# Shaping an antibody Fv against RelE/StbE

The starting design is an antibody Fv modelled on the bacterial mRNA interferase RelE/StbE. Its heavy chain (HC) lies along the target's N-terminal helices, while its light chain (LC) spans the first helix and the neighbouring strands.

Target: MRQINYSRDALKTLVGLPANTATRIRAKIAQYAAAPKAQTNNVKALQGSKGYFRLRVGDWRVIFRDDGTVILIVKVAARGSAYD

Starting design: VH: EVQLVESGGGLVQPGGSLRLSCAASGFTISGSFMNWVRQAPGKGLEWVGEIEFNSYLGTTHYAESVKGRFTISRDDSKNSLYLQMNSLKTEDTAVYYCAREPPNPKYVENDAENKNPWGQGTTVTVSS VL: DIVMTQTPLSLSVTPGQPASISCKSSQSLNLFNTPAYLNWVLQKPGQSPQRLIYEVSNRDSGVPDRFSGSGSGTDFTLKISRVEAEDVGVYYCMQNTYLGTFGQGTKLEIK

A model of the two together, with the target as the first chain:
Amino acid sequence: MRQINYSRDALKTLVGLPANTATRIRAKIAQYAAAPKAQTNNVKALQGSKGYFRLRVGDWRVIFRDDGTVILIVKVAARGSAYD
Amino acid sequence: EVQLVESGGGLVQPGGSLRLSCAASGFTISGSFMNWVRQAPGKGLEWVGEIEFNSYLGTTHYAESVKGRFTISRDDSKNSLYLQMNSLKTEDTAVYYCAREPPNPKYVENDAENKNPWGQGTTVTVSS
Amino acid sequence: DIVMTQTPLSLSVTPGQPASISCKSSQSLNLFNTPAYLNWVLQKPGQSPQRLIYEVSNRDSGVPDRFSGSGSGTDFTLKISRVEAEDVGVYYCMQNTYLGTFGQGTKLEIK
Repeated sequence: MRQINYSRDALKTLVGLPANTATRIRAKIAQYAAAPKAQTNNVKALQGSKGYFRLRVGDWRVIFRDDGTVILIVKVAARGSAYD
Repeated sequence: EVQLVESGGGLVQPGGSLRLSCAASGFTISGSFMNWVRQAPGKGLEWVGEIEFNSYLGTTHYAESVKGRFTISRDDSKNSLYLQMNSLKTEDTAVYYCAREPPNPKYVENDAENKNPWGQGTTVTVSS
Repeated sequence: DIVMTQTPLSLSVTPGQPASISCKSSQSLNLFNTPAYLNWVLQKPGQSPQRLIYEVSNRDSGVPDRFSGSGSGTDFTLKISRVEAEDVGVYYCMQNTYLGTFGQGTKLEIK
């Protein structure tokens, strides 16, 4: 139901990853989009960046905005470098 | 020599369909993000959509004005990009260009590979 | 969609003089230390567009060094240090940090 839009930076990161890793991250984003409440354990609101969240996927973090209609994927980064 | 050549434009009635082609030479099309851009007569440039380079799914993205009506695809064996246009409207009348985005600069060692060619364009006219 | 607003929409420059074009985005293009994917594109009269600058400040191959780009966040600038007759055309800023959008264009003419 919700549309998923990717930033250029997120796309460049994903296409540079091993295929199985990129597929897992994209699948988890789609899973969040389909049932956001089912992902509560993996989703956290970001302090100081109102309206932005992070989704945890193994050692990866997905920074995104969700306005209820469109999910905007801003950044995909390894743990520890996501919030810089 | 890096080159892009668009074809497939023409006159079509509202509600009709056209398929545009973009043939690439001098580089491997699957190694670059590829874009479609259009320009209505006497107007500025408008981004239409893109296809990701060498990704697992070959994911595509579209401007809201064409989403659901246009489909971008790529045929790696022919080194070609396509734009399938359905349910055409008069406001789709434009010159359509394909354009290459070069690979990430961190991985490019040859200046010729940094060229970002645009094709010459192909004209689509949607008129009753 | 991100709106890109260019100023001026038209400018007339004496050869050898500098020119400057401003481009403002409706949203930041650098959130979370990501690069701004802000491009400058020139369309000369009767020609296809050509990219001049990518990622704010990087000149494409073959683009003279009199062209420079700068900026961050929502504010970006293209400068031409010494305008030449061959620089005539319409200049567009374009972002593809998100779904791509162009500014309205700036027509550069020689005085």

Residues are numbered sequentially along each chain. Target Arg8 and Lys12 meet glutamates and aromatic rings from the antibody, and the first LC loop reaches a largely hydrophobic patch around target Tyr52. All structures and binding changes here are computational predictions, not observations.

Each candidate is compared with the reference, the best design so far, which is initially the starting design.

## Candidate 1

Problem: LC Thr34 rests against target Asp9 and Lys75. What does LC p.Thr34Asp do?

Solution: Predicted affinity falls sharply, and no reliable pose emerges. A site flanked by opposite charges may suit a small, neutral side chain.

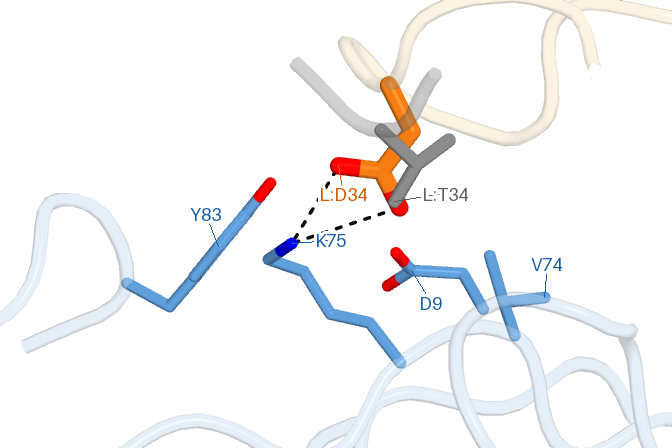
LC p.Thr34Asp is shown with the old side chain gray, the new one orange, and target Asp9, Val74, Lys75 and Tyr83 blue. These views use one predicted model apiece and draw its polar contacts as dashes; the text follows the consensus of the predictions, so the two can differ.

## Candidate 2

Problem: HC Gly58, in CDR-H2, makes no lasting target contact. How does HC p.Gly58Glu fare?

Solution: It is a poorer predicted binder. Glutamate finds no partner either, while distant contacts shift and LC Phe32 loses its backbone hydrogen bond to target Lys75. Glycine may allow a loop shape that helps seat the whole Fv.

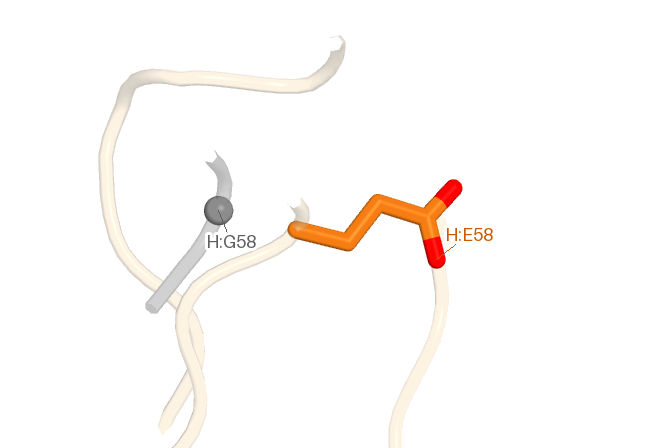
HC p.Gly58Glu appears with no target residue near enough to draw.

## Candidate 3

Problem: LC Tyr37 lies against target Arg8, Asp9 and Lys12 and hydrogen-bonds to Asp9. What follows from LC p.Tyr37Leu?

Solution: The modelled interaction gets much weaker, and the complex cannot be placed with confidence. Leucine is hydrophobic but lacks the flat ring and hydroxyl that probably fit this charged helix surface.

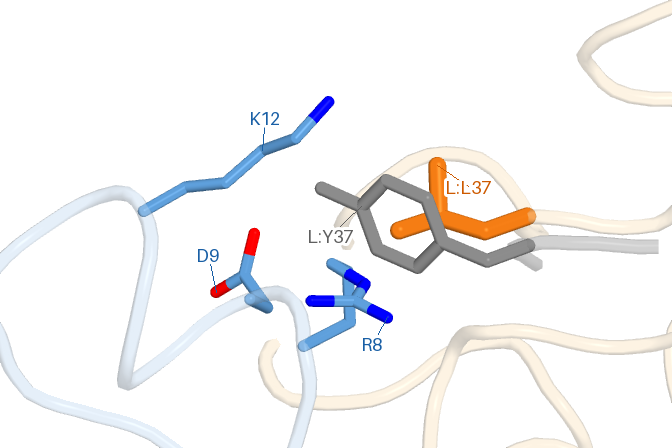
LC p.Tyr37Leu is laid onto the reference pose beside target Arg8, Asp9 and Lys12.

## Candidate 4

Problem: LC p.Tyr37Pro replaces the same tyrosine, the partner of target Asp9. What happens?

Solution: Predicted affinity is far lower, with no dependable pose. Proline cannot reproduce tyrosine's reach or hydrogen bond, and it may also distort the backbone.

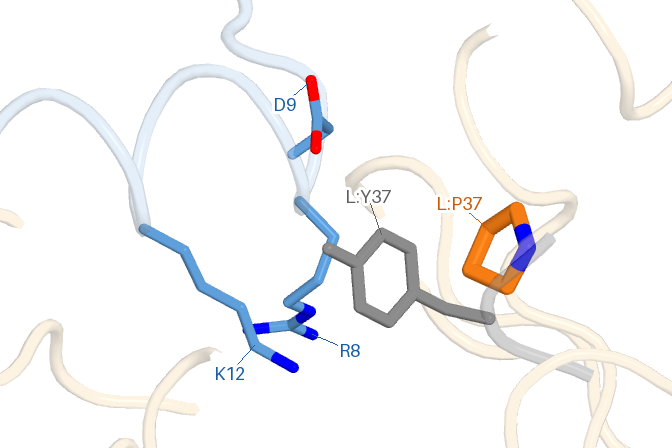
LC p.Tyr37Pro is drawn with target Arg8, Asp9 and Lys12.

## Candidate 5

Problem: LC Phe32 nestles among target Leu46, Ser49, Tyr52, Ile63 and Val74, its backbone hydrogen-bonded to Lys75. How does LC p.Phe32Met compare?

Solution: The candidate is inferior by the score. Methionine retains most of the patch but loses target Leu46 and the bond to Lys75. A flexible chain probably fills this site less fully than a broad ring.

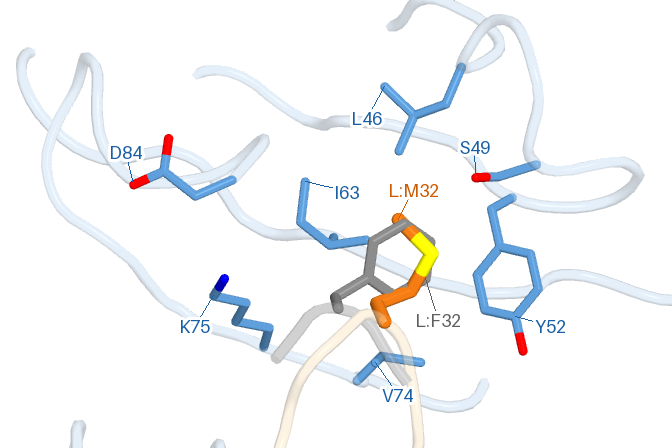
LC p.Phe32Met sits among target residues including Leu46, Tyr52, Ile63 and Val74.

## Candidate 6

Problem: LC Asn96, in CDR-L3, only grazes target Arg8. What is the effect of LC p.Asn96Gly?

Solution: Predicted affinity falls steeply, and the pose becomes uncertain. So faint a contact does not explain the loss. Glycine may loosen the loop where LC Thr97 forms a backbone hydrogen bond with target Arg8.

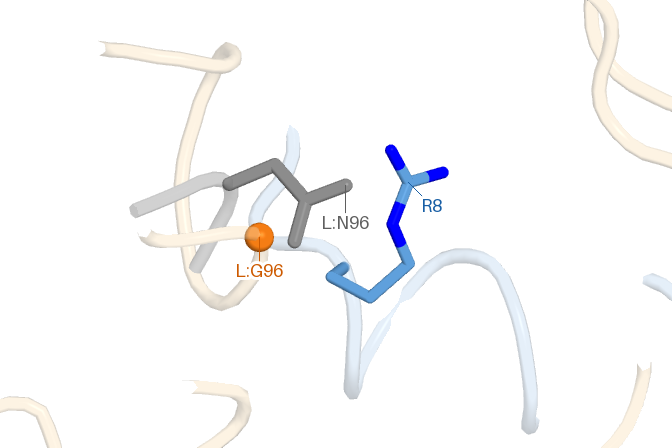
LC p.Asn96Gly is overlaid on the reference pose near target Arg8.

## Candidate 7

Problem: LC Tyr37 touches the positive target residues Arg8 and Lys12, as well as Asp9. What does LC p.Tyr37Glu bring?

Solution: The result is a much poorer predicted binder without a trustworthy pose. Any attraction to the positive residues is probably outweighed by losing the ring, and target Asp9 could repel the new carboxylate.

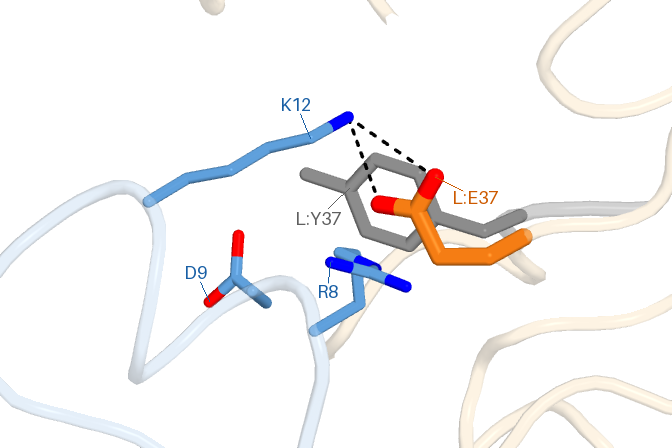
LC p.Tyr37Glu appears beside target Arg8, Asp9 and Lys12.

## Candidate 8

Problem: HC Ile29, in CDR-H1, has no persistent contact with the target. What comes of HC p.Ile29Leu?

Solution: Predicted affinity rises greatly, and this candidate becomes the reference. Leucine also stays off the target, so direct contact does not explain the gain. Elsewhere, HC Phe33 now meets target Lys12, HC Thr59 meets target Leu11 and HC His61 meets target Asn5, while HC Phe53 leaves target Val15. Moving the side chain's branch point may repack the loop and reseat the heavy chain.

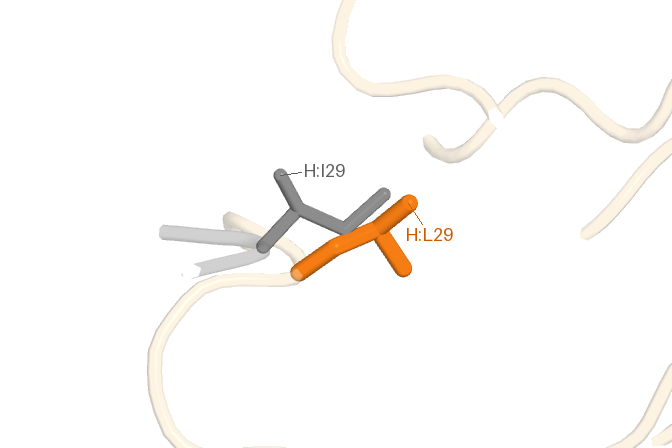
HC p.Ile29Leu is shown with no target residue in drawing range.

## Candidate 9

Problem: With HC Leu29 carried forward, LC Thr34 still contacts target Asp9 and Lys75. How does LC p.Thr34Arg fare?

Solution: It is far inferior by the score and yields no convincing pose. Arginine could in principle pair with target Asp9, but its bulk and charge probably fit badly beside Lys75.

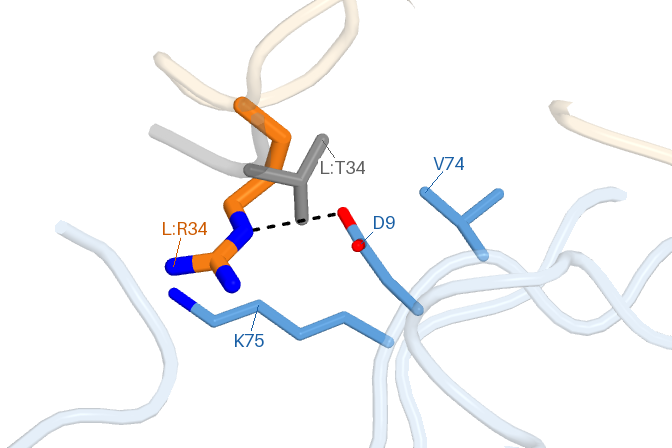
LC p.Thr34Arg is drawn with target Asp9, Val74 and Lys75.

## Candidate 10

Problem: LC p.Thr34Lys puts a slimmer positive side chain where threonine meets target Asp9 and Lys75. What results?

Solution: Predicted affinity is again much lower, and the pose is unresolved. Charges of both signs have now lost here, which suggests a preference for a compact, uncharged residue.

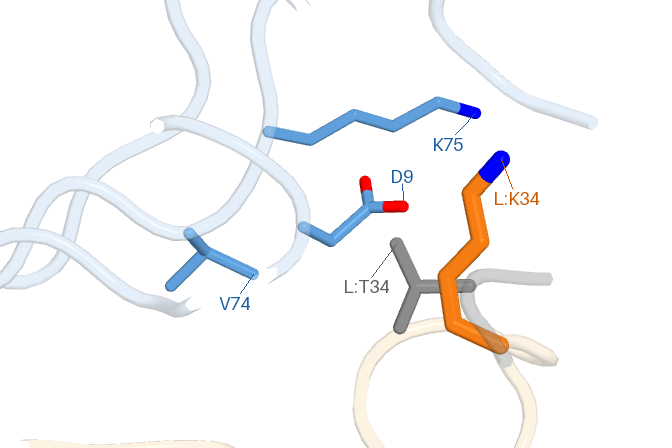
LC p.Thr34Lys appears near target Asp9, Val74 and Lys75.

## Candidate 11

Problem: LC Asn33 touches the target's terminal Asp84 and hydrogen-bonds to its backbone. What does LC p.Asn33Ile change?

Solution: The modelled interaction gets far weaker. Isoleucine contacts target Asp9 and Val74 instead, and HC Lys67 parts from target Gln3. The nonpolar side chain cannot form the hydrogen bond, and its new packing apparently does not compensate.

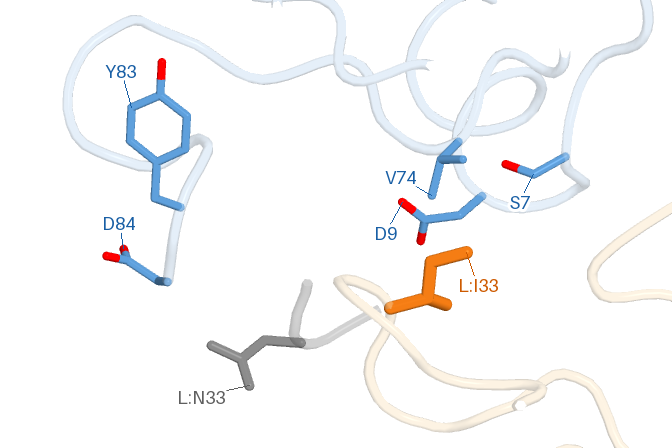
LC p.Asn33Ile is shown with target Ser7, Asp9, Val74, Tyr83 and Asp84.

## Candidate 12

Problem: HC Glu52 forms a salt bridge with target Arg26 in the starting design, but only brushes Val15 and Arg26 in the reference. How does HC p.Glu52Phe compare?

Solution: It is a better predicted binder and becomes the reference. The ring settles on target Val15, while HC Tyr56 gains contact with target Ala19 and hydrogen bonds to the backbones of Val15 and Leu17. Losses include the hydrogen bond from HC Thr59 to target Arg26 and the salt bridge from HC Glu101 to target Lys12. Trading an underused charge for hydrophobic packing seems to outweigh them.

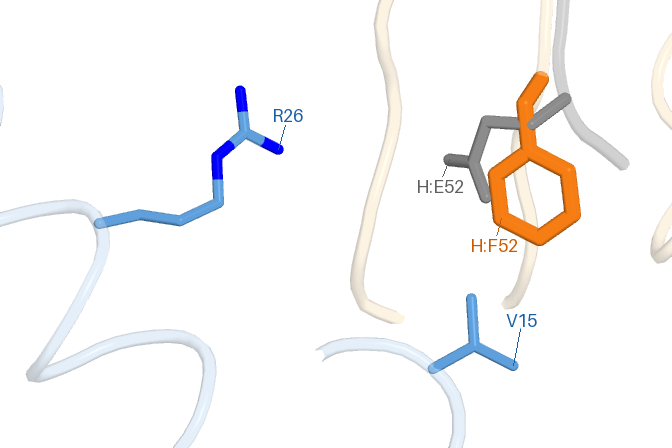
HC p.Glu52Phe is drawn beside target Val15 and Arg26.

## Candidate 13

Problem: The reference now carries HC Leu29 and Phe52, and HC Glu50 forms a salt bridge with target Arg8. What follows from HC p.Glu50Pro?

Solution: Predicted affinity falls a long way. Proline makes no stable target contact, and HC Tyr56 exchanges its bonds to target Val15 and Leu17 for a backbone bond to Arg26. Both the missing charge pair and a disturbed CDR-H2 probably contribute.

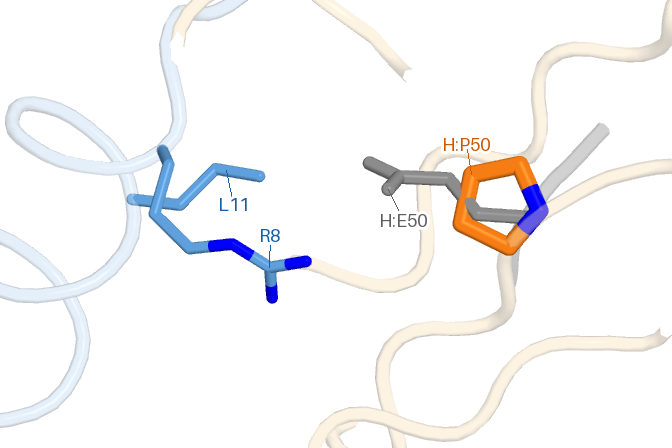
HC p.Glu50Pro appears with target Arg8 and Leu11.

## Candidate 14

Problem: LC Phe32 still occupies the patch around target Leu46 and Tyr52. What does LC p.Phe32Met do alongside the altered heavy chain?

Solution: The modelled interaction gets weaker. Methionine again gives up target Leu46 and the backbone bond to Lys75, and LC Leu31 slips off target Tyr52. The repeated result suggests a local preference for the ring.

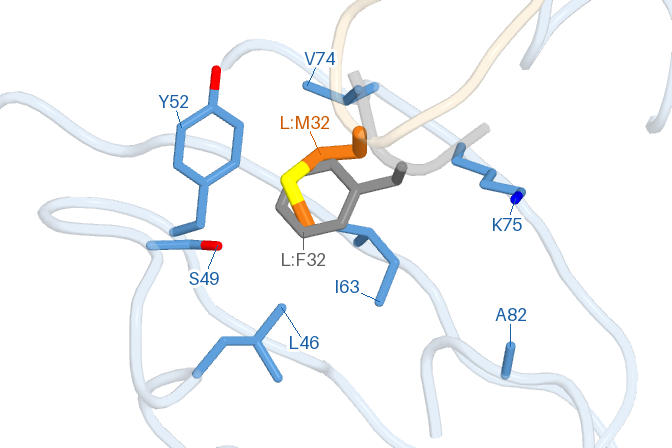
LC p.Phe32Met is shown among target residues including Leu46, Tyr52, Val74 and Lys75.

## Candidate 15

Problem: LC Tyr98 leans on target Ser7 and Leu72. What is the effect of LC p.Tyr98Asp?

Solution: Predicted affinity is lower. Aspartate keeps the same neighbours and LC Asn96 gains hydrogen bonds to target Arg8, although HC Thr59 loses target Leu11. A small, charged group probably covers target Leu72 less well than an aromatic ring does.

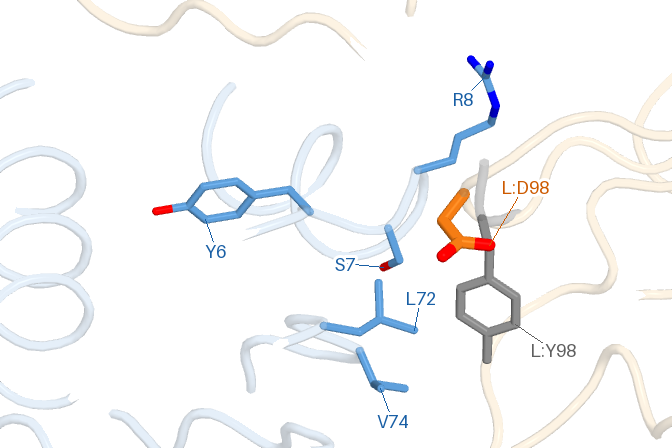
LC p.Tyr98Asp is drawn with target Tyr6, Ser7, Arg8, Leu72 and Val74.

## Candidate 16

Problem: LC Tyr37 retains its contacts with target Arg8, Asp9 and Lys12 in this reference. How does LC p.Tyr37Asp fare?

Solution: This is a far poorer predicted binder, with no well-defined pose. Aspartate is probably too short to replace the ring's packing, and it brings a like charge toward target Asp9.

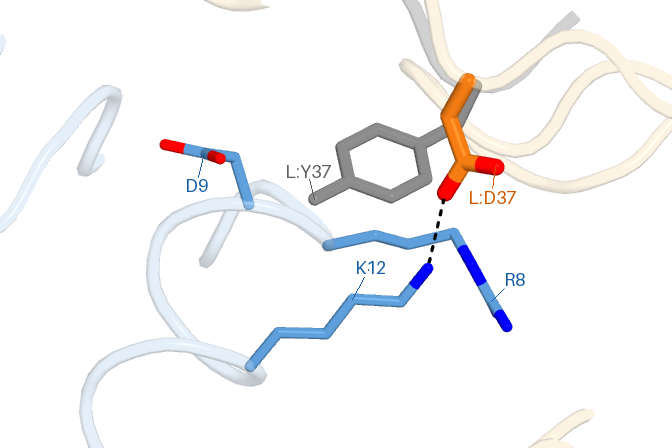
LC p.Tyr37Asp sits near target Arg8, Asp9 and Lys12.

## Candidate 17

Problem: LC p.Tyr37Lys places a positive charge where tyrosine hydrogen-bonds to target Asp9. What happens?

Solution: By the score it is greatly inferior, and no credible pose is found. With aliphatic, acidic and basic replacements all losing, tyrosine's combination of ring and hydroxyl appears to be what this site prefers.

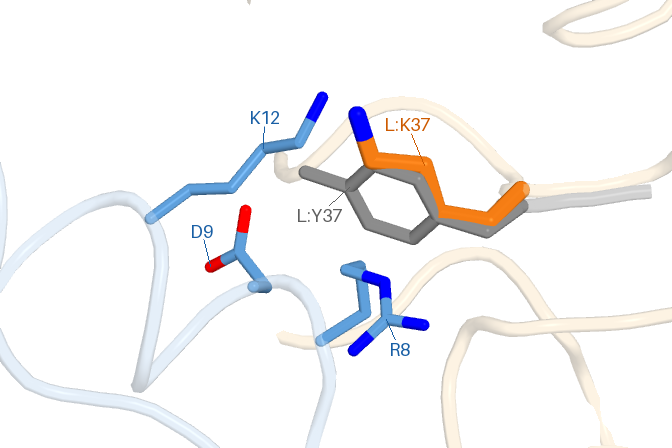
LC p.Tyr37Lys is laid onto the reference pose with target Arg8, Asp9 and Lys12.

## The best design

Candidate 12, carrying HC p.Ile29Leu + p.Glu52Phe, is the best overall. Its predicted affinity is far higher than that of the starting design, and its interface is modelled with confidence.

Final design: VH: EVQLVESGGGLVQPGGSLRLSCAASGFTLSGSFMNWVRQAPGKGLEWVGEIFFNSYLGTTHYAESVKGRFTISRDDSKNSLYLQMNSLKTEDTAVYYCAREPPNPKYVENDAENKNPWGQGTTVTVSS VL: DIVMTQTPLSLSVTPGQPASISCKSSQSLNLFNTPAYLNWVLQKPGQSPQRLIYEVSNRDSGVPDRFSGSGSGTDFTLKISRVEAEDVGVYYCMQNTYLGTFGQGTKLEIK

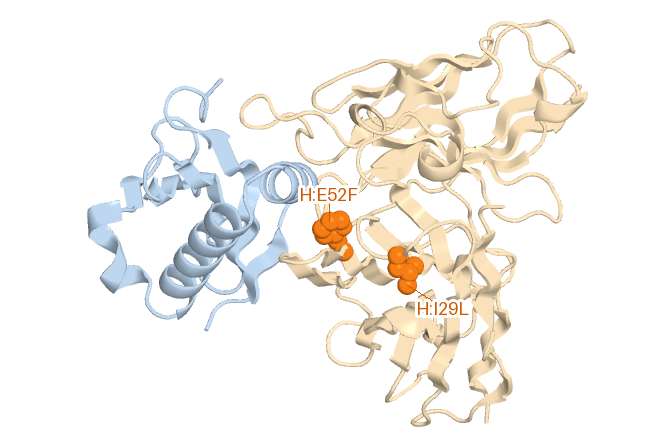
The final complex shows the target in pale blue and the binder in pale orange, with the side chains from HC p.Ile29Leu + p.Glu52Phe as orange spheres.

## What this target wants from a binder

On the charged face of the first helix, the predictions favor acidic partners supported by aromatic rings. HC Glu50 and Glu101 pair with target Arg8, and LC Glu55 pairs with target Lys12. HC Phe33 and LC Tyr37 lie against those same target residues, with the tyrosine also bonding to Asp9.

On the hydrophobic surfaces they favor rings as well: LC Phe32 in the patch around target Tyr52, LC Tyr98 on target Leu72, and HC Phe52 on target Val15. They also prefer HC Leu29, HC Gly58 and LC Asn96, probably for loop shape, and small, neutral polar residues at LC positions 33 and 34.

The predictions argue against replacing LC Tyr37, putting a charge at LC position 34 or isoleucine at 33, and giving up the rings of LC Phe32 or Tyr98. They likewise disfavor proline at HC position 50, where glutamate supplies a charge partner for target Arg8.